# Tuning a minibinder against a bacterial histidine kinase

The target is a signal transduction histidine kinase from bacteria.

Target sequence: MDTSGKLDSSASSFKILLAEDNPVNQKVAKRVLNHLGYQADIVNNGVEAIKAIANTAYDLILMDIQMPEMDGLETTKYIRKQESETQLPPIAIVAMTANATDDDQNLCRDAGMNDYISKPIQIEKLKNLLQYYESAKT

Starting binder sequence: SGEAERILKRILRLLEEMGKKDKKFRVLAELQKKEREKYFVFFARLAKYYERMEGMPAEEKAEALFRRIMKAKVLRKAYEELLAAQ

Predicted structure:
């Protein structure tokens, strides 16, 4: 009867970038996203995330804060600087963190991240978060 | 090349065609070529904005692009410098 349109894996218009260097975490996140009816482009670090953003206007970034080369905090600060200089509304950036201490949350907030989700990713929490940001886009 | 790059090429063609009759759009085309790499987040978002206008007349699309670019203060300043150099 009601088959929630977001559980269909066909062409979702809500574009997601997943920045995560661990291939197991990539597979888990991709599977959860696909189950919820979303697809994501996947990059392995902040440098790749920057290149991906240059080529696609994403609606939301799931950003691991611990990545080699350029970590998620540095990447977020770089994106926010570009947005500020050109008067763009900020893209939704959601931290993925193994530990949500108060210090970690403050660092993410100070870098300009909008939200966080703990790892391992729980389907219901990711679902609620994506529904919130997708509705705010409209 | 990525999705934004394909769309930005279409934007450039629109601006160059409109620029044959209106200097405003010729200068805007030059601005895109000059500033695309430096402000790549903005231009990727501009490409997405343009897609929402695909059904609009060419003149309306070009005017909407102009207004959107002029809201970015650093790009407006760069536009004014290019215009003055004409």
């Amino acid at each position: 009867m009601d088959t929630s349109g977001k559980l269909d894996s066909s062409a979702s218009s809500f574009k997601i970038l997943l920045a995560e260097d661990n291939p197991v975490n990539q597979k888990v996140a991709k599977r959860v996203l696909n189950h919820l009816g979303y697809q994501a482009d996947i990059v392995n670090n902040g440098v790749e995330a920057i290149k991906a953003i240059a080529n696609t206007a994403y609606d939301l970034i799931l950003m691991d804060i611990q990545m080699p080369e350029m970590d998620g905090l540095e990447t977020t600060k770089y994106i926010r600087k570009q947005e500020s200089e050109t008067q763009l509304p900020p893209i939704a950036i959601v931290a993925m963190t193994a530990n949500a201490t108060d210090d970690d949350q403050n660092l993410c907030r100070d870098a300009g991240m909008n939200d966080y989700i703990s790892k391992p990713i729980q389907i219901e929490k990711l679902k609620n978060l994506l529904q919130y940001y997708e509705s705010a886009k409209t | 090349s990525g999705e934004a790059e394909r769309i930005l090429k279409r934007i450039l063609r629109l601006l160059e065609e409109m620029g044959k009759k209106d200097k405003k759009f010729r200068v805007l085309a030059e601005l895109q070529k000059k500033e695309r790499e430096k402000y790549f987040v903005f231009f990727a978002r501009l490409a997405k904005y343009y897609e929402r206008m695909e059904g609009m007349p060419a003149e309306e699309k070009a005017e909407a692009l102009f207004r959107r670019i002029m809201k970015a203060k650093v790009l407006r300043k760069a536009y004014e410098e290019l215009l003055a150099a004409q």

Every structure and effect described here comes from a computer model's assessment of the interface, not from measurement.

## Helix 3 and its neighbors

Q: Binder residues Lys38, in helix 2, and Val41, in helix 3, both hydrogen-bond through their backbones to target Gln82, which Val41 also rests against. What do the swaps K38T and V41Y do?

A: The mutant ranks worse than the starting design, our first baseline. The model cannot place it reliably, and neither swap can be singled out from this pair.

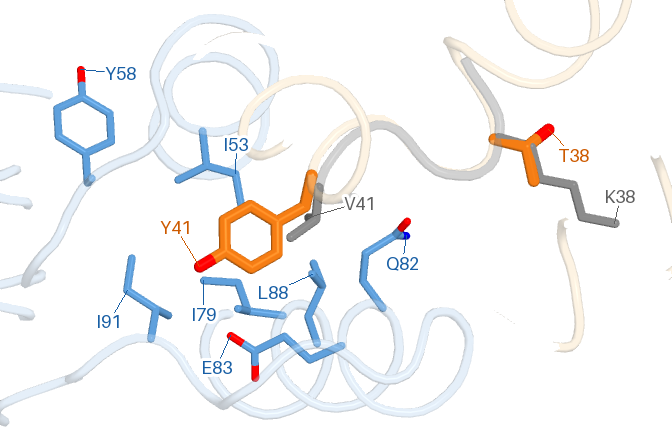
K38T and V41Y near target Ile53, Ile79 and Gln82, with old side chains gray, new ones orange and target residues blue. Only one of the repeated predictions is pictured each time, with dashes for its possible hydrogen bonds; the description keeps to bonds found in a majority of the models.

Q: In helix 3, Phe40 covers target Ile50, Ala54, Tyr78 and Gln82, while Ala44 touches target Ala54. What if both grow, through F40W and A44V?

A: This pair ranks far worse, with no dependable binding position. Extra bulk may keep the helix from approaching target Ala54.

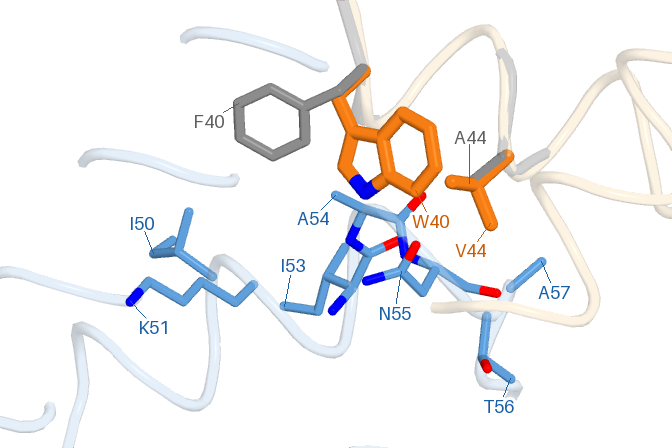
F40W and A44V, overlaid on the earlier pose, near target Ile50 and Ala54.

Q: How does V41Y fare alone, replacing the valine beside target Gln82?

A: It ranks worse, so the tyrosine is enough to do harm. Its placement is uncertain, but the ring may be too large for the site.

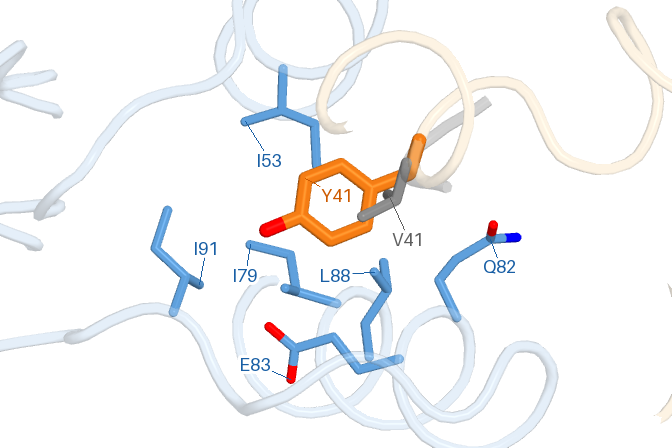
V41Y among target Ile53, Ile79, Gln82 and Leu88.

Q: Phe42, also in helix 3, lies against target Thr86 and Leu88. What happens when F42V accompanies A44R, at the contact with target Ala54?

A: The result ranks far worse and gives no convincing complex. Lost hydrophobic coverage or a crowded arginine could each be responsible.

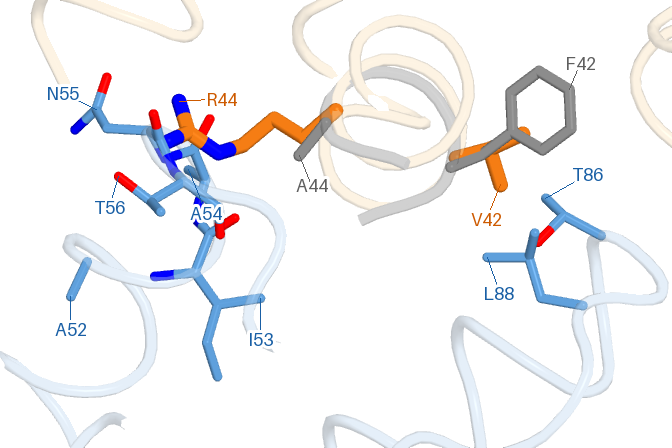
F42V and A44R, overlaid on the earlier pose, near target Ala54, Thr86 and Leu88.

## The edge at target Gln87

Q: Lys71 in binder helix 4 only grazes target Gln87, while Lys73 in helix 5 leans on it and adds a backbone hydrogen bond. What comes of K71T with K73Y?

A: Together they rank far worse, and the binder's position becomes uncertain. Lys73 had more contact to lose, though the two swaps are not tested separately.

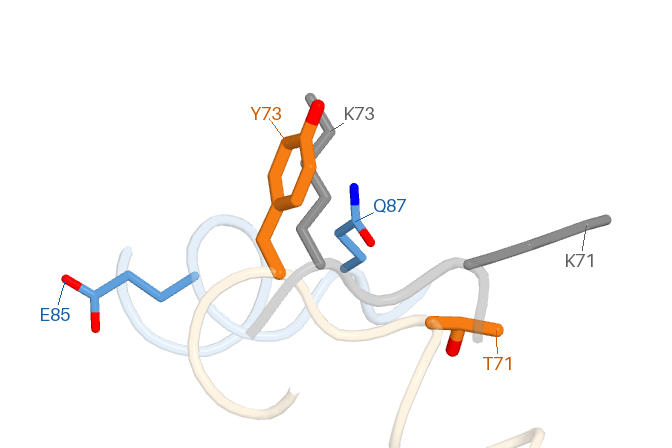
K71T and K73Y beside target Glu85 and Gln87.

## Along the face of helix 3

Q: F40I and F42E remove the binder's rings from the patches around target Ala54 and Leu88. How does that compare with the baseline?

A: It ranks far worse. No trustworthy arrangement emerges, but a charged glutamate is plausibly a poor partner for the target's leucine.

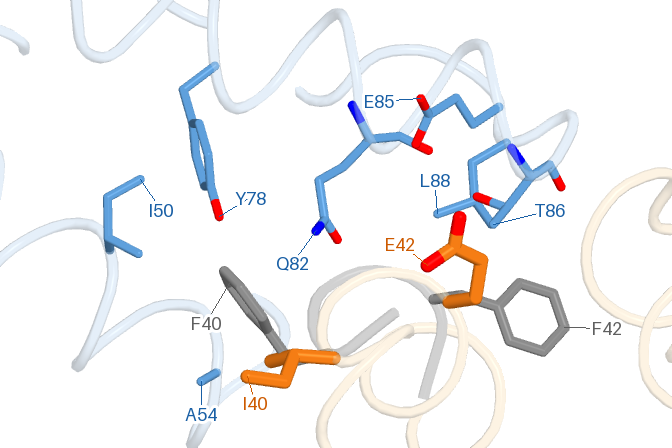
F40I and F42E, overlaid on the earlier pose, near target Ala54, Tyr78, Thr86 and Leu88.

Q: Binder Lys48 touches target Ala57 and forms a salt bridge with Asp59, close to the target's like-charged Lys137. What if K48R is paired with F40A, which removes the ring beside target Tyr78?

A: This mutant ranks better, and both swaps enter the baseline. Ala40 touches only target Ala54. Arg48 keeps the lysine's neighbors, reaches target Lys15, and hydrogen-bonds to the target backbone at Ser13 and Ala57. Binder Arg45 also gains contact with Ala57.

Arginine's broad tip can donate several hydrogen bonds, which may explain the gain. The small alanine might also let the helix settle differently, so neither swap gets sole credit.

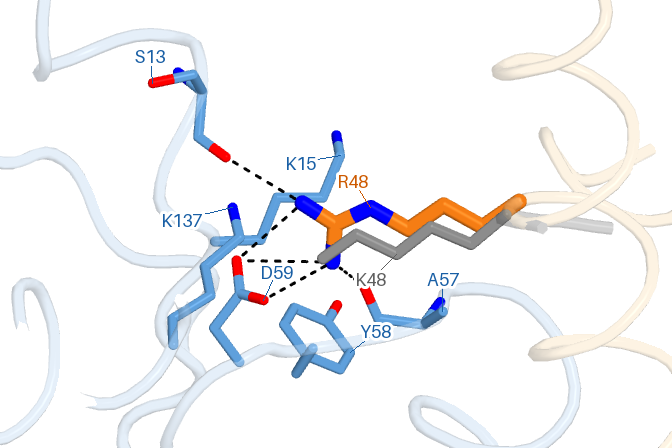
K48R among target Ser13, Lys15, Ala57, Asp59 and Lys137.

Q: Tyr39, in the binder loop before helix 3, rests on target Thr86. What does Y39M do?

A: Methionine ranks far worse, leaving the complex poorly defined. A flexible chain may not support this loop as a flat ring does.

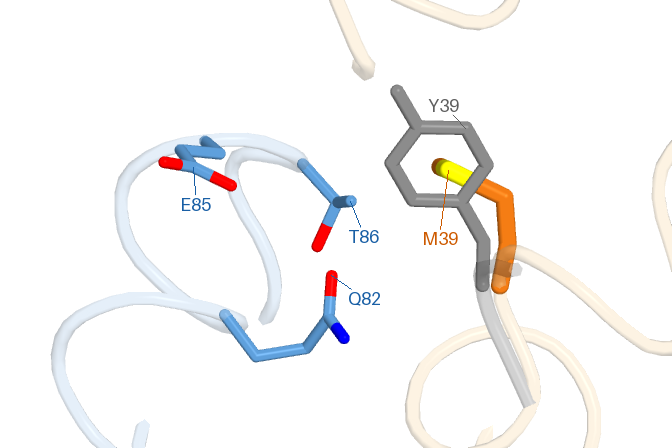
Y39M near target Gln82, Glu85 and Thr86.

Q: R48N shortens the binder arginine that pairs with target Asp59 and bonds to the target backbone. What is the effect?

A: The mutant ranks far worse. Asn48 retains only the contact with target Ala57, suggesting that this position needs reach and positive charge.

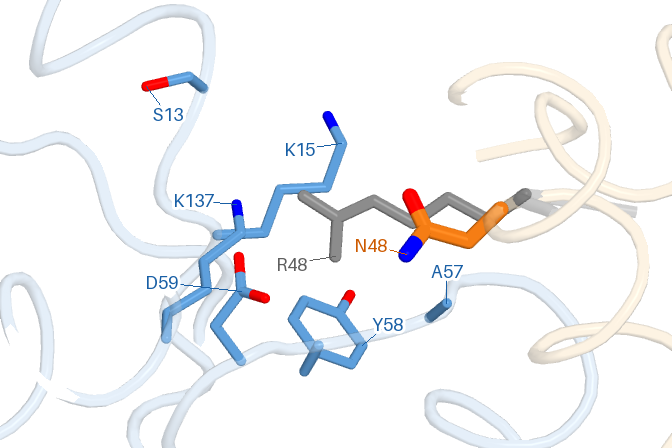
R48N near target Ser13, Ala57 and Asp59.

Q: In the current baseline, binder Val41 sits against target Ile53 and Gln82. What does one more carbon do, in V41I?

A: It ranks far better and becomes the baseline. Ile41 keeps both contacts and extends to target Ile79. The backbones of binder Ala40 and Ile41 gain hydrogen bonds to target Gln82, while Arg45 loses its contact with target Ala57. Isoleucine appears to fill a hydrophobic recess that valine underfills and tyrosine probably overcrowds.

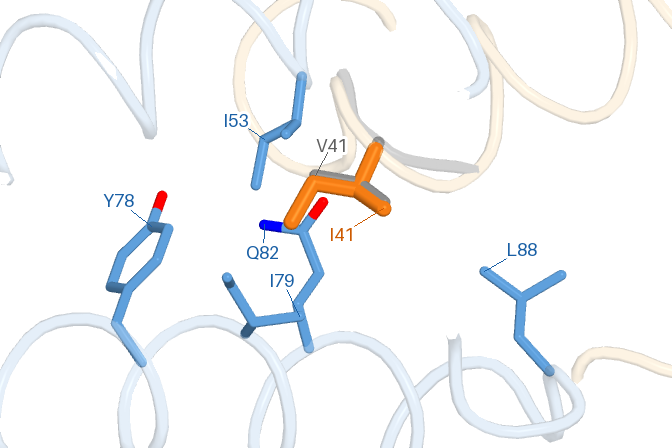
V41I among target Ile53, Ile79 and Gln82.

## Around target Thr86

Q: Val74 in binder helix 5 makes only glancing contact with target Glu85 and Thr86. How does V74Y fare?

A: The larger residue ranks far worse, although it now presses against target Glu85. The contacts do not explain the drop.

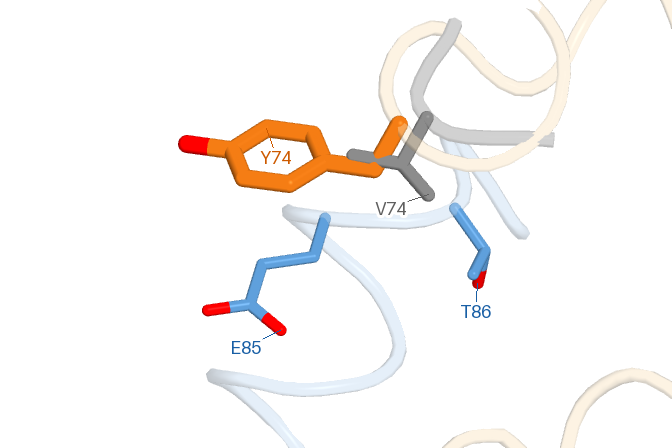
V74Y beside target Glu85 and Thr86.

Q: What if Y39L puts a branched side chain where the binder's tyrosine meets target Thr86?

A: Leucine ranks far worse. It touches target Gln82 and Thr86, binder Phe42 gains a backbone hydrogen bond to Gln82, and binder Arg45 returns to target Ala57. More contacts need not mean a better design: as with methionine, losing the tyrosine seems to matter more.

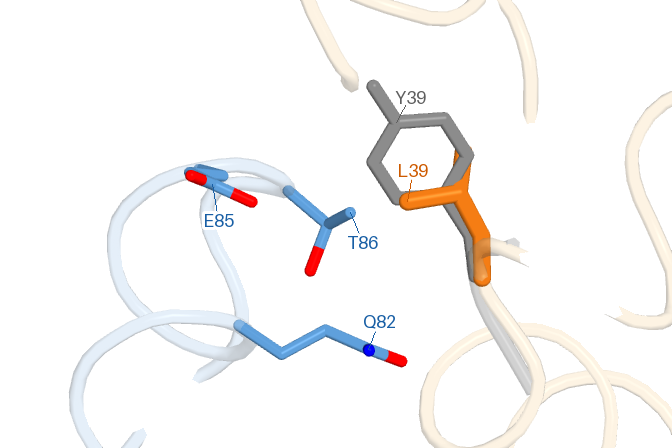
Y39L near target Gln82 and Thr86.

Q: Y39F removes a hydroxyl from the ring on target Thr86, and A44S adds one beside target Ala54. Where does this pair land?

A: It ranks worse than the baseline. Phe39 still meets target Thr86, while Ser44 touches target Ala54 and Asn55 and hydrogen-bonds to the backbone of target Ile53. Binder Phe42 gains a backbone bond to target Gln82. These contacts offer no clear cause for the decline.

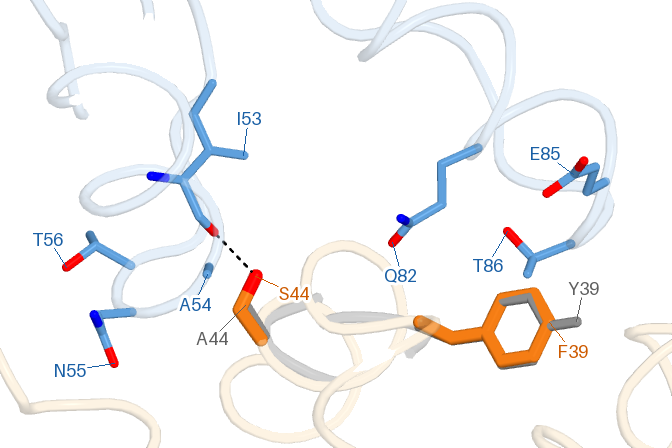
Y39F and A44S near target Ile53, Ala54, Asn55 and Thr86.

## Around target Ala54 and Asn55

Q: Arg36 in binder helix 2 hydrogen-bonds to the backbone of target Ala54. What follows from R36N?

A: This swap ranks far worse. Asn36 has no lasting contact with the target, probably because it is too short to span the gap.

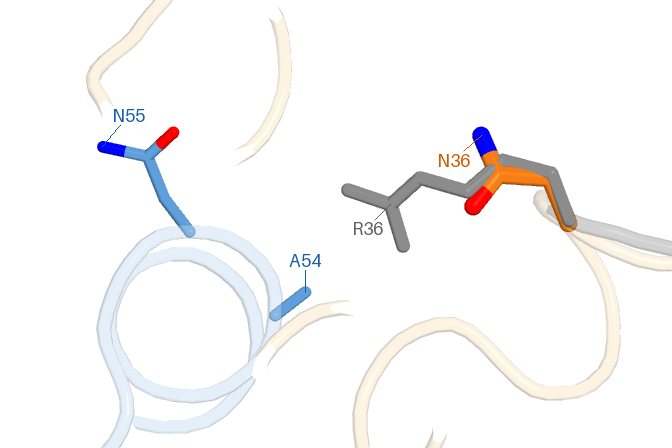
R36N near target Ala54 and Asn55.

Q: In binder helix 1, Glu3 forms a salt bridge with target Lys15, and Ala4 nestles against target Asn55, their backbones hydrogen-bonded. What about E3Q with A4L?

A: The combination ranks far worse. Leu4 still touches target Asn55, but the salt bridge and backbone bond are gone. So are the hydrogen bonds from binder Arg36 to target Ala54 and from binder Lys38 and Ala40 to target Gln82. Lost charge, added bulk or both may shift the whole binder.

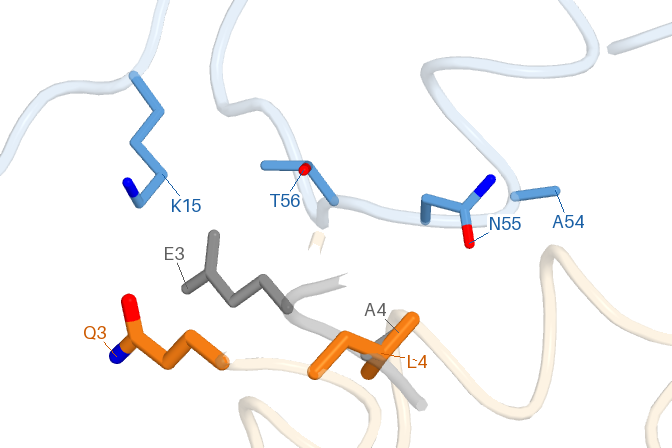
E3Q and A4L near target Lys15 and Asn55.

Q: A4P changes the alanine bonded to target Asn55, and Y39F changes the ring on target Thr86. How do they do together?

A: They rank far worse, with no reliable docking. Proline lacks a backbone NH and could disturb the pairing with target Asn55, though Y39F may contribute.

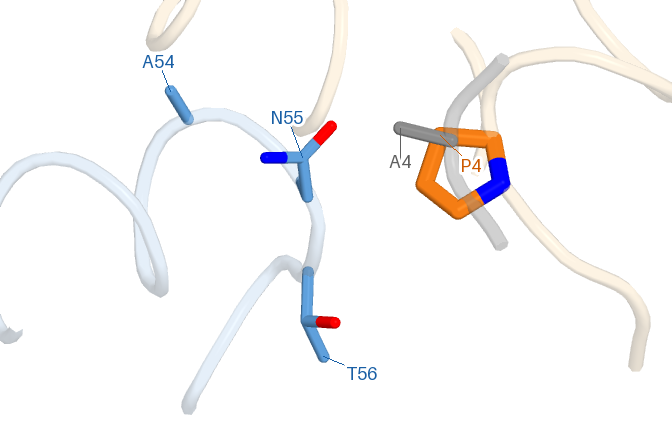
A4P beside target Ala54, Asn55 and Thr56.

Q: What does A44S do alone, at the binder's contact with target Ala54?

A: It ranks about the same, and the baseline keeps alanine. Ser44 again bonds to the target backbone at Ile53 and touches Ala54 and Asn55, while binder Glu3 loses its salt bridge. Gains and losses may cancel. This also points to Y39F as the likelier cost when it was paired with A44S.

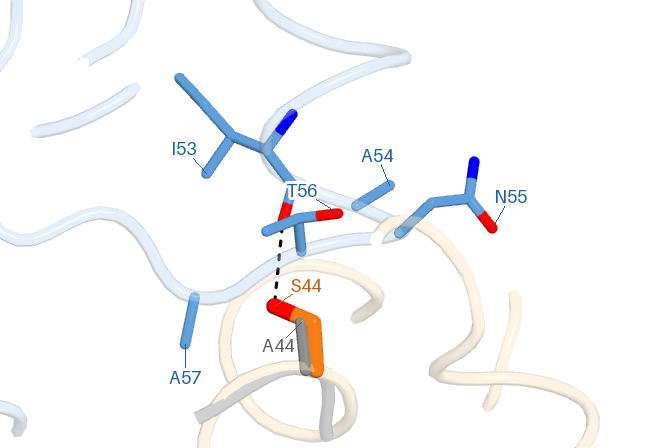
A44S near target Ile53, Ala54 and Asn55.

## The whole interface

The best design carries F40A, V41I and K48R. It ranks far better than the start, and its interface is predicted with confidence.

Final binder sequence: SGEAERILKRILRLLEEMGKKDKKFRVLAELQKKEREKYAIFFARLARYYERMEGMPAEEKAEALFRRIMKAKVLRKAYEELLAAQ

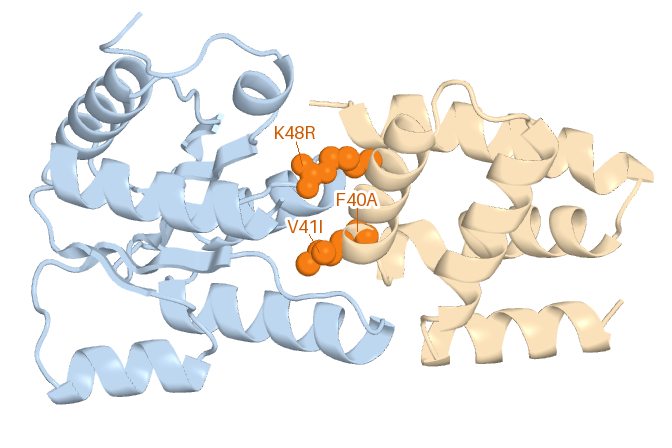
The final complex, with the target pale blue, the binder pale orange and the changed side chains as orange spheres.

The predictions favor a binder centered on helix 3, with isoleucine at position 41 against target Ile53 and Ile79, and nearby backbone groups bonded to target Gln82. Position 48 does best with a long, positive side chain for target Asp59, here arginine, introduced together with alanine at 40. Position 44 suits a small residue, alanine or serine.

Around that center, the predictions favor keeping binder Arg36 for its reach to the target backbone and Tyr39 against target Thr86. Binder Glu3, Ala4, Phe42 and Lys73 also look worth keeping, though the evidence comes only from paired swaps. Binder Arg45, never swapped, ends up in a salt bridge with target Glu83.

The changes to avoid in the binder are tyrosine at 41 or 74, short neutral asparagine at 36 or 48, and non-aromatic replacements at 39. Added bulk at 4, 40 and 44 is probably unwelcome too.